User: The target is a LysR family transcriptional regulator from Periweissella cryptocerci.

Target sequence: MKSKDICRGIYYFKEVNMDKTEHMQSFDIRLLYIFSTVAELKSVSRTAEILNLSQPTITKSIHQLEIFLNMSLFTRNKGMMLTAAGQRAYEHSQYVLKSFETFGQIRSKDI

Starting minibinder sequence: DFFGFSEEEIEELAELLFENDDLLMEVMDELFKLAKSREVKDRLGEIFYNIYGDKYKDGDKEKFIKNFKEFLKVLENQ

Model: All structures and binding changes here come from a computational model's assessment of predicted interfaces, not from measurement.

User: What happens with Gly45Asp and Lys57Glu in the binder's third helix?

Model: Predicted binding is essentially unchanged, so the starting design remains the baseline. Gly45 only grazes target Gln55, whereas Asp45 hydrogen-bonds to it and to the backbone of target Ser45. Meanwhile, Lys57's salt bridge to target Glu66 and hydrogen bond to target Ser72 disappear, leaving Glu57 near a like charge. A gain and a loss may be cancelling.

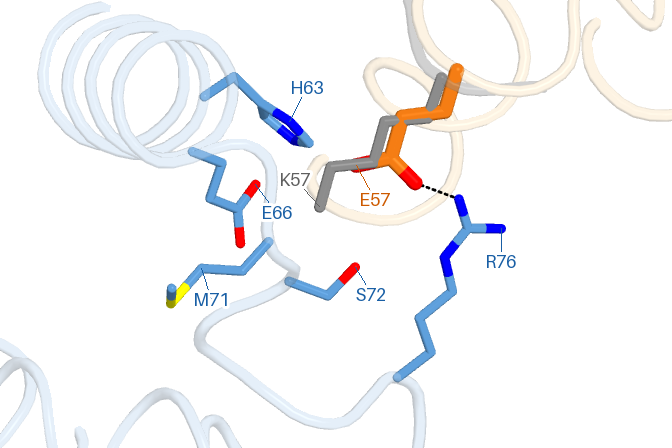
Lys57Glu near target His63, Glu66, Ser72 and Arg76, with the old side chain gray, the new one orange and target residues blue. Only one of the repeated predictions is pictured each time, with dashes for its possible hydrogen bonds; the text follows the consensus of the predictions, so the two can differ.

User: How about Asp21Lys in the second helix with Asp42Ala in the third?

Model: The predicted effect is strongly negative, and neither is kept. Asp21 forms a salt bridge with target Lys60, while Lys21 finds no stable partner. Alanine cannot replace Asp42's hydrogen bonds to target Ser43 and Ser45, and binder Arg38 also loses contact with target Ser45 and Arg46. Either substitution could be responsible.

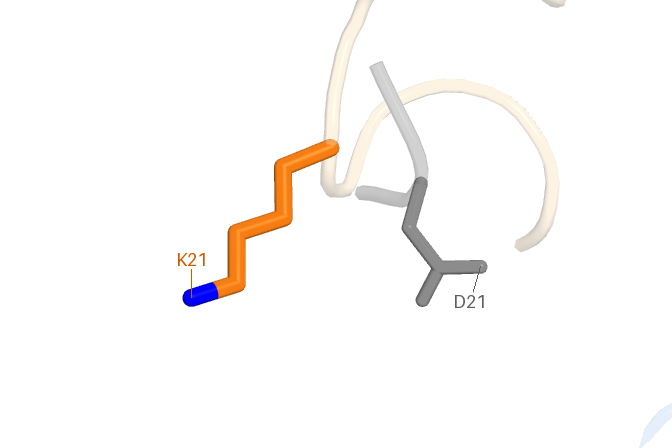
Asp21Lys, with the old binder laid onto the new pose and no target residue close enough to draw.

User: And Gly45Asp paired with Phe48Met, about a helical turn away?

Model: This variant outperforms the starting design in silico and becomes the baseline. Asp45 hydrogen-bonds to the backbone of target Val44 and Ser45 and to the side chains of target Ser45 and Gln55. Backbone amide groups are good partners for a carboxylate, which glycine cannot supply. Phe48 rests against target Pro56 and Thr59, whereas the flexible Met48 lies against Gln55 and Thr59. The second helix also rearranges its contacts, losing Asp21's salt bridge, so the gain cannot be assigned to either substitution from this pair.

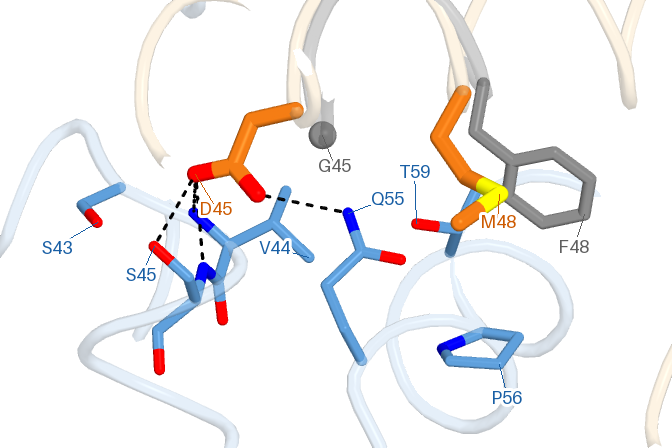
Gly45Asp and Phe48Met with target Ser43, Val44, Ser45, Gln55, Pro56 and Thr59.

User: What do Tyr49Arg and Tyr52Asp do, further along the third helix?

Model: They are expected to hurt badly, and the baseline stays. Tyr49 nestles among target His63, Glu66, Phe74, Arg76 and Met80, hydrogen-bonding to Glu66 and the Phe74 backbone. Tyr52 covers target Thr59, Lys60 and His63. The variant has no reliable predicted placement, so its contacts are unknown. Charged groups probably substitute poorly for this broad aromatic surface, though the two effects cannot be separated.

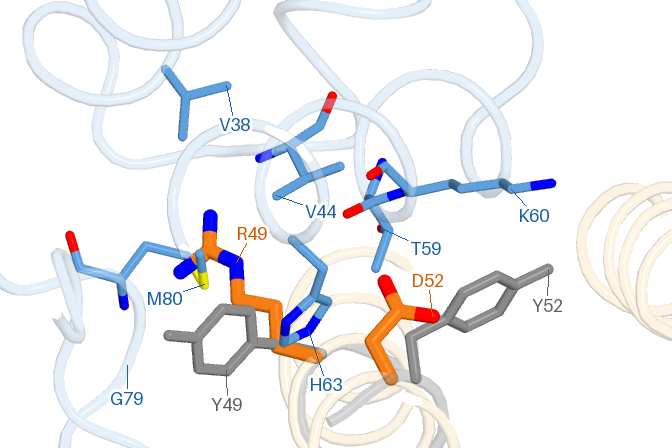
Tyr49Arg and Tyr52Asp laid onto the earlier design's pose, near target Thr59, Lys60, His63 and Met80.

User: What about Lys57Arg?

Model: The predicted effect is neutral, so Lys57 stays. In this baseline, the lysine hydrogen-bonds to target Ser72. Arginine instead lies against target Glu66 and Ile67, forming a salt bridge with Glu66 and a hydrogen bond to the Met71 backbone. Binder Asn50 loses its bond to the target Arg76 backbone, so the extra contacts may amount to a trade.

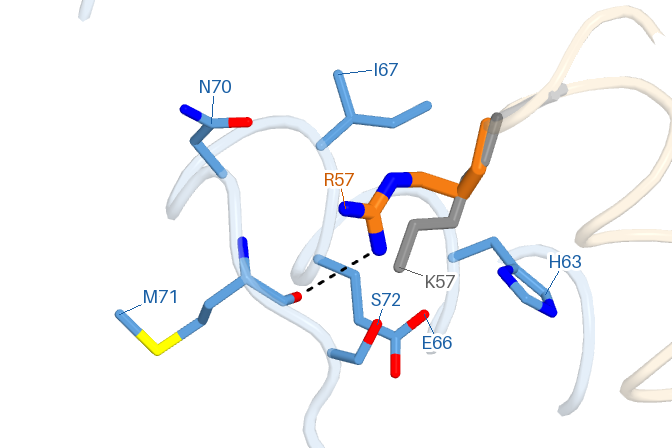
Lys57Arg with target His63, Glu66, Ile67, Met71 and Ser72.

User: How do Asp29Tyr and Phe32Asn fare in the second helix?

Model: Predicted binding is reduced, and both are dropped. Asp29 rests on target Pro56, while Tyr29 rests on Ser54. Phe32 spans target Ser45 and Gln55, but the smaller Asn32 reaches only Gln55, and binder Asp45 loses its hydrogen bond to that residue. The phenyl ring may support the neighboring polar network, although Tyr29 could also be at fault.

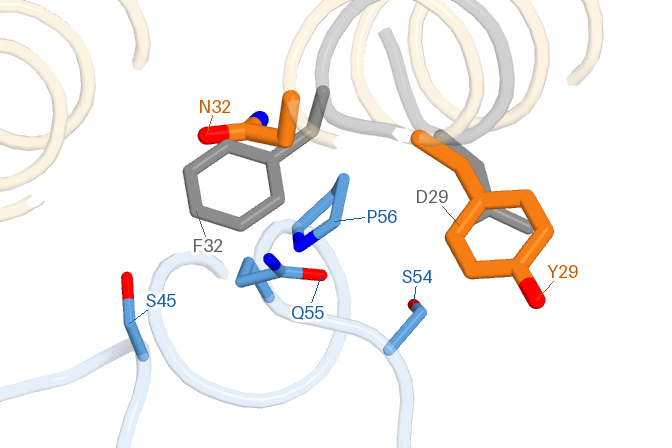
Asp29Tyr and Phe32Asn with target Ser45, Ser54, Gln55 and Pro56.

User: What if the substitution is Lys57Leu?

Model: It underperforms the baseline in silico and is set aside. Leucine touches target Ile67 but cannot replace the hydrogen bond to target Ser72. Since arginine is tolerated, this position seems to prefer a side chain capable of polar contacts.

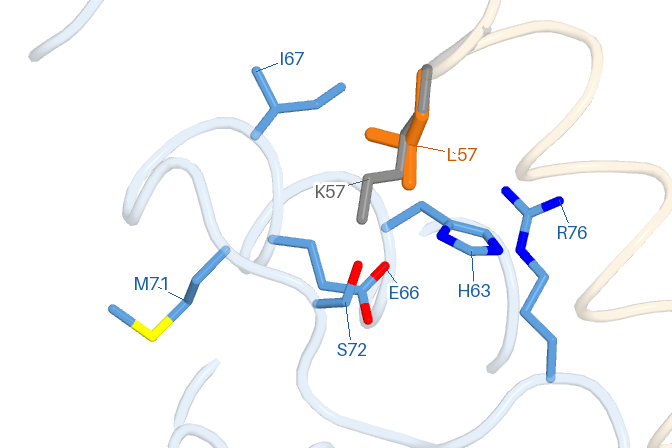
Lys57Leu with target His63, Glu66, Ile67 and Ser72.

User: And Met48Gln, in the third helix?

Model: Predicted binding is sharply reduced, so Met48 stays. Methionine lies against target Gln55 and Thr59, while the glutamine variant cannot be placed on the target with confidence. The side chains are similar in length, which suggests that polarity is the problem: burying an amide is costly without hydrogen-bond partners.

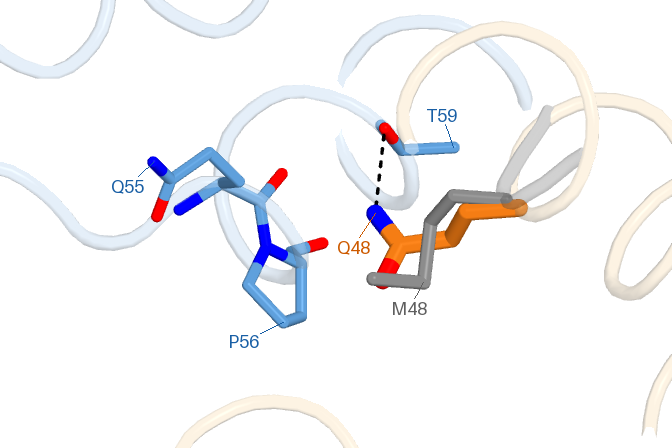
Met48Gln with target Gln55, Pro56 and Thr59.

User: What comes of Phe32Met with Tyr56Leu, in the second and third helices?

Model: The pair falls far below the baseline in silico and is discarded. Met32 keeps Phe32's contact with target Gln55 but loses Ser45. Tyr56 and Leu56 both only skim the target near Lys60 and Ile67. Elsewhere, binder Met25 comes off target Pro56 and Thr57, and Arg38 loses its hydrogen bond to target Ser45. The rings may help position the helices, but neither is tested alone.

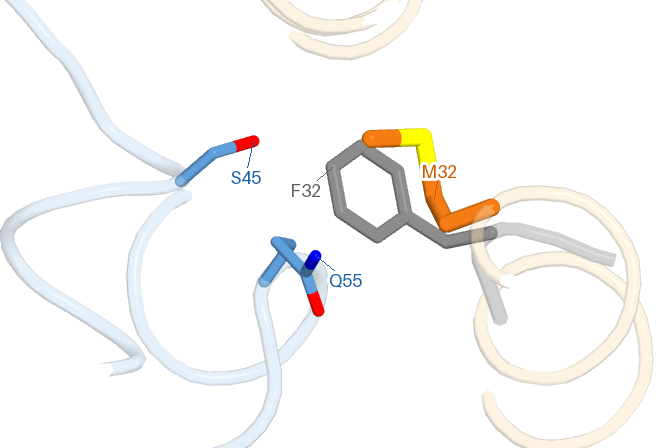
Phe32Met with target Ser45 and Gln55.

User: Does Leu44Ile, in the third helix, make a difference?

Model: Its predicted effect is negative, and Leu44 is retained. Neither residue makes lasting contact with the target, yet binder Met48 loses contact with target Thr59, and Asn50 loses its bond to the target Arg76 backbone. Isoleucine branches closer to the backbone and may disturb how the helix sits, an indirect effect the contacts cannot confirm.

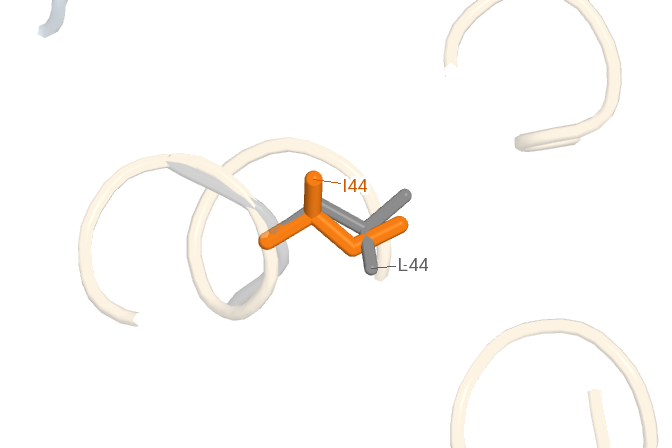
Leu44Ile, with no target residue close enough to draw.

User: What does Lys57Glu do by itself on the current baseline?

Model: Predicted binding is improved, making this the new baseline. Glu57 gives up the hydrogen bond to target Ser72, makes one to His63, and lies against Glu66 and Ile67. Binder Tyr56 also settles onto target Lys60. These gains apparently outweigh the like charge of Glu66.

This design differs from the first variant only in having Met48 instead of Phe48. That variant merely matches the start and lacks the bond from Glu57 to target His63, so methionine appears to help in this setting.

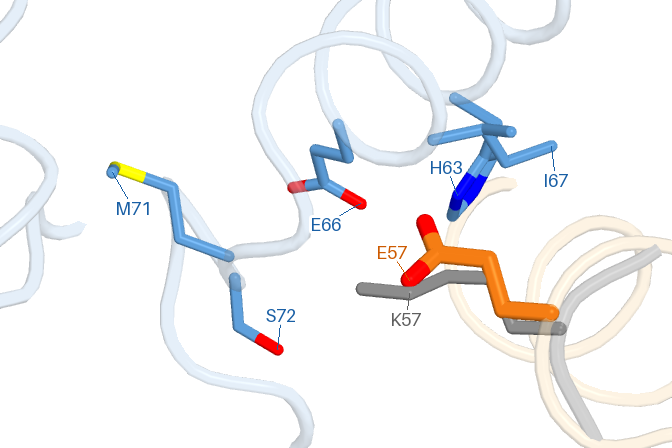
Lys57Glu with target His63, Glu66, Ile67, Met71 and Ser72.

User: What about the reversion Asp45Gly?

Model: The predicted effect is heavily negative, so Asp45 remains. Its hydrogen bonds to target Val44, Ser45 and Gln55 vanish, leaving glycine only faintly in contact. Binder Asp42 picks up bonds to target Ser43 and Ser45, evidently without compensating. This isolates Asp45 as important to the modelled interface, probably through its polar network and perhaps also because glycine destabilizes helices.

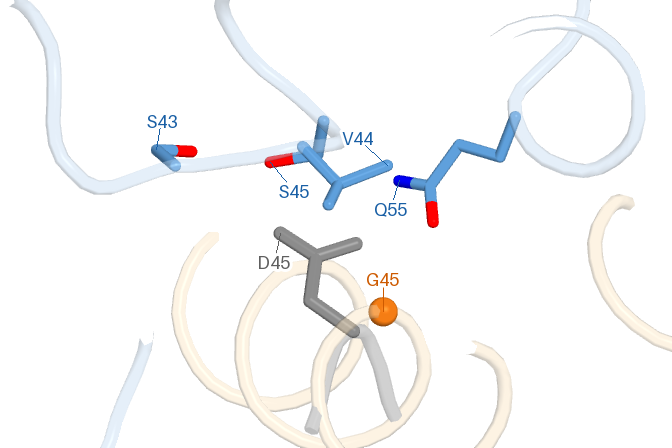
Asp45Gly with target Ser43, Val44, Ser45 and Gln55.

User: And Asp29Ser together with Asp45Tyr?

Model: They underperform by a wide margin in silico, leaving the baseline as it is. No dependable bound arrangement emerges, so only the old contacts are known: Asp29 against target Pro56, and Asp45 bonded to target Val44, Ser45 and Gln55. A bulky tyrosine is unlikely to reproduce that compact network, which fits the glycine result, though Ser29 may contribute.

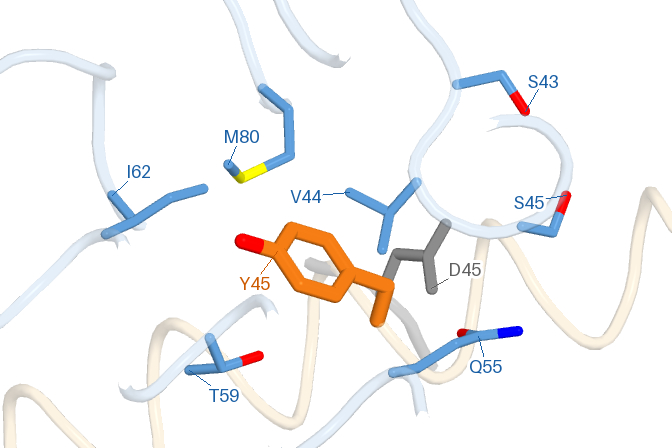
Asp45Tyr with target Ser43, Val44, Ser45, Gln55, Thr59, Ile62 and Met80.

User: How about Glu19Tyr in the first helix and Leu34Lys in the second?

Model: Predicted binding is about the same, and neither is adopted. Neither position engages the target steadily, before or after. Binder Met48 gains contact with target Pro56, and Glu57 with target His63, without a discernible benefit.

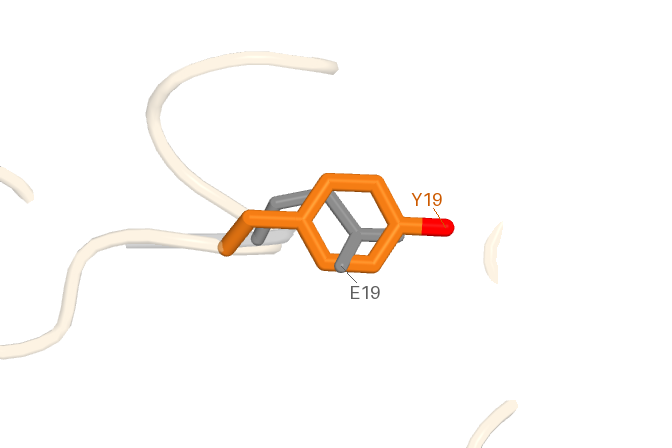
Glu19Tyr, with no target residue close enough to draw.

User: What does Arg38His do in the third helix?

Model: It is expected to hurt considerably, so Arg38 stays. The arginine lies against target Arg46 despite their shared charge, whereas histidine hardly reaches it. Binder Glu46 also loses its packing and backbone hydrogen bond with target Gly79. Arginine's length and flat guanidinium group may matter more here than the repulsion.

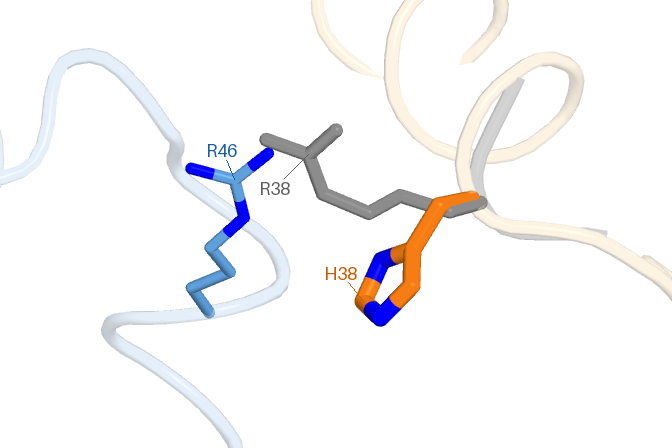
Arg38His with target Arg46.

User: What about Leu34Lys with Asp54Asn, in the third helix?

Model: The pair outperforms the baseline in silico, and both are carried forward. The contacts do not explain why. Position 34 stays clear of the target, and Asp54's salt bridge with target Arg76 gives way to a marginal contact from Asn54. Leu34Lys brings no gain alongside Glu19Tyr, which hints at Asn54, but neither substitution is isolated.

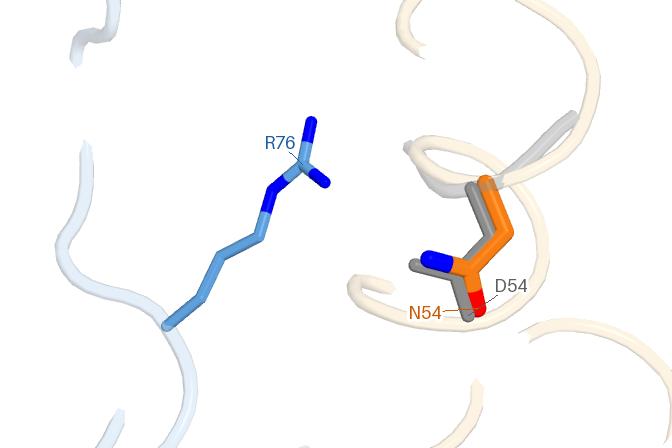
Asp54Asn with target Arg76.

User: And Tyr49Phe with the reversion Asn54Asp?

Model: Predicted binding is effectively unchanged, so the baseline keeps Tyr49 and Asn54. Without the hydroxyl, Phe49 loses the hydrogen bonds to target Glu66 and the Phe74 backbone, but it still sits among His63, Phe74, Arg76 and Met80, and adds Ile62. Asp54 restores the salt bridge to target Arg76. The ring seems more important than its hydroxyl, although the substitutions could offset each other.

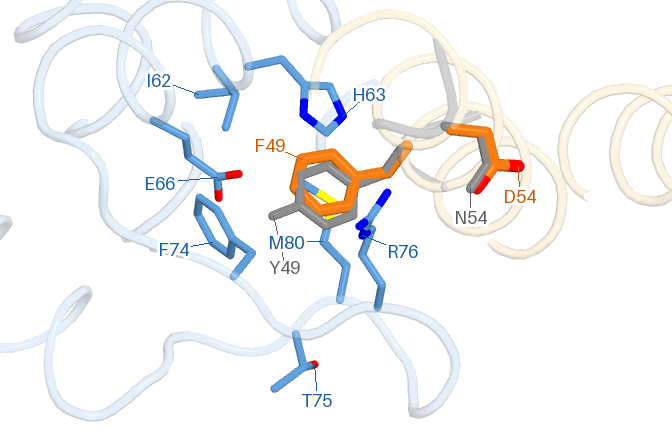
Tyr49Phe and Asn54Asp with target Ile62, His63, Glu66, Phe74, Arg76 and Met80.

User: How does Asp29Asn fare?

Model: It performs on a par with the baseline in silico and is not kept. Asp29 touches target Ser54 and Pro56, while the similarly shaped Asn29 retains only Pro56. The negative charge appears dispensable.

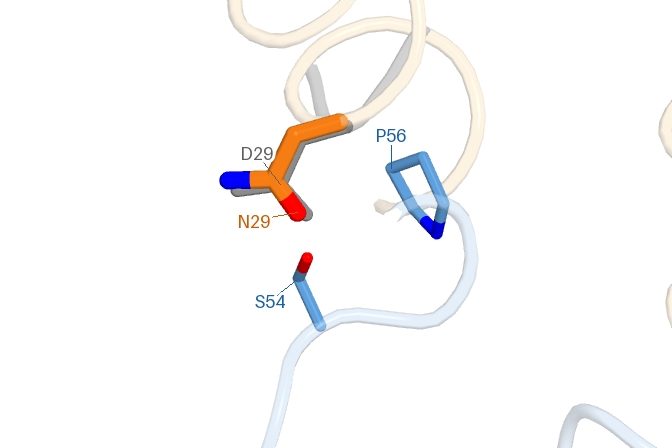
Asp29Asn with target Ser54 and Pro56.

User: And Glu46Ile, in the third helix?

Model: The predicted effect is negligible, so Glu46 stays. Both side chains rest against target Gly79 in a loop, suggesting that this contact does not depend on charge.

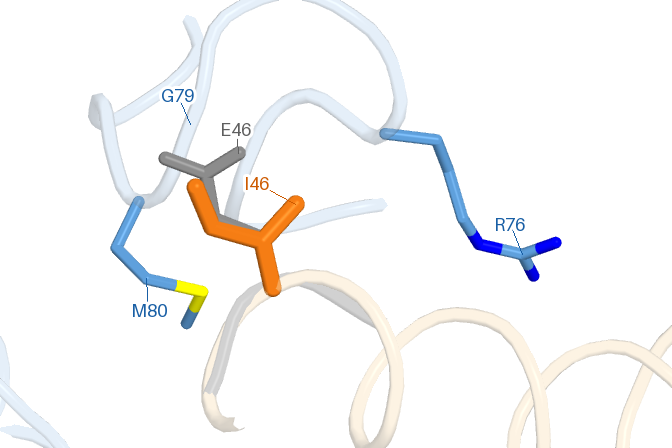
Glu46Ile with target Arg76, Gly79 and Met80.

User: Which design is best overall?

Model: The one carrying Leu34Lys, Gly45Asp, Phe48Met, Asp54Asn and Lys57Glu. Its interface is confidently modelled, and its predicted binding is greatly improved over the start.

Final sequence: DFFGFSEEEIEELAELLFENDDLLMEVMDELFKKAKSREVKDRLDEIMYNIYGNKYEDGDKEKFIKNFKEFLKVLENQ

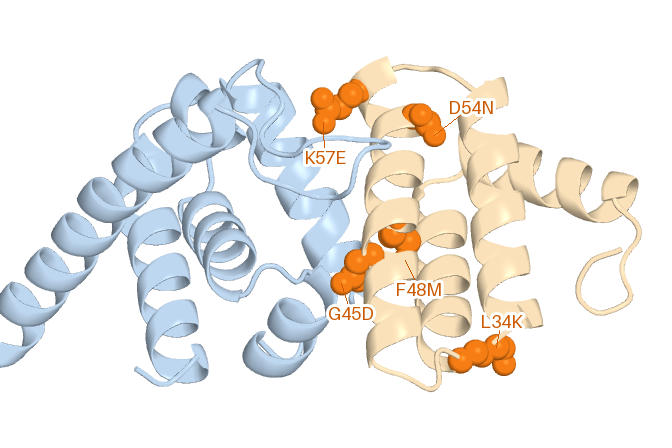
The whole final complex, with the target pale blue, the binder pale orange and side chains that differ from the start as orange spheres.

User: What does this target want from a binder?

Model: The predictions favor an interface carried by the binder's third helix. The clearest preferences are aspartate at 45, bonding to target Val44, Ser45 and Gln55; nonpolar methionine at 48, against target Gln55 and Thr59; and arginine at 38, reaching target Arg46 and, in the final model, Ser45 and Glu49. Position 57 prefers a polar side chain, with glutamate bonding to target His63 doing best.

Aromatic rings at 49 and 52, covering the target from Thr59 to His63 and across to Phe74 and Met80, also appear favored, as does Phe32 over target Ser45 and Gln55, though that evidence comes from paired substitutions. In the second helix, Met25 and Met28 add nonpolar contact with target Pro56. Asn29 and Ile46 are tolerated, while Lys34 and Asn54 help as a pair for unclear reasons.

The predictions argue against glycine at 45, glutamine at 48, histidine at 38, leucine at 57 and isoleucine at 44, even though that position makes no steady contact. They also disfavor replacing the rings at 49 and 52 together with charged groups, or removing the aspartates at 21 and 42 together. Charge pairing alone is a poor guide here: an added salt bridge can bring no predicted gain, and a well-placed side chain can be favored even beside a like charge.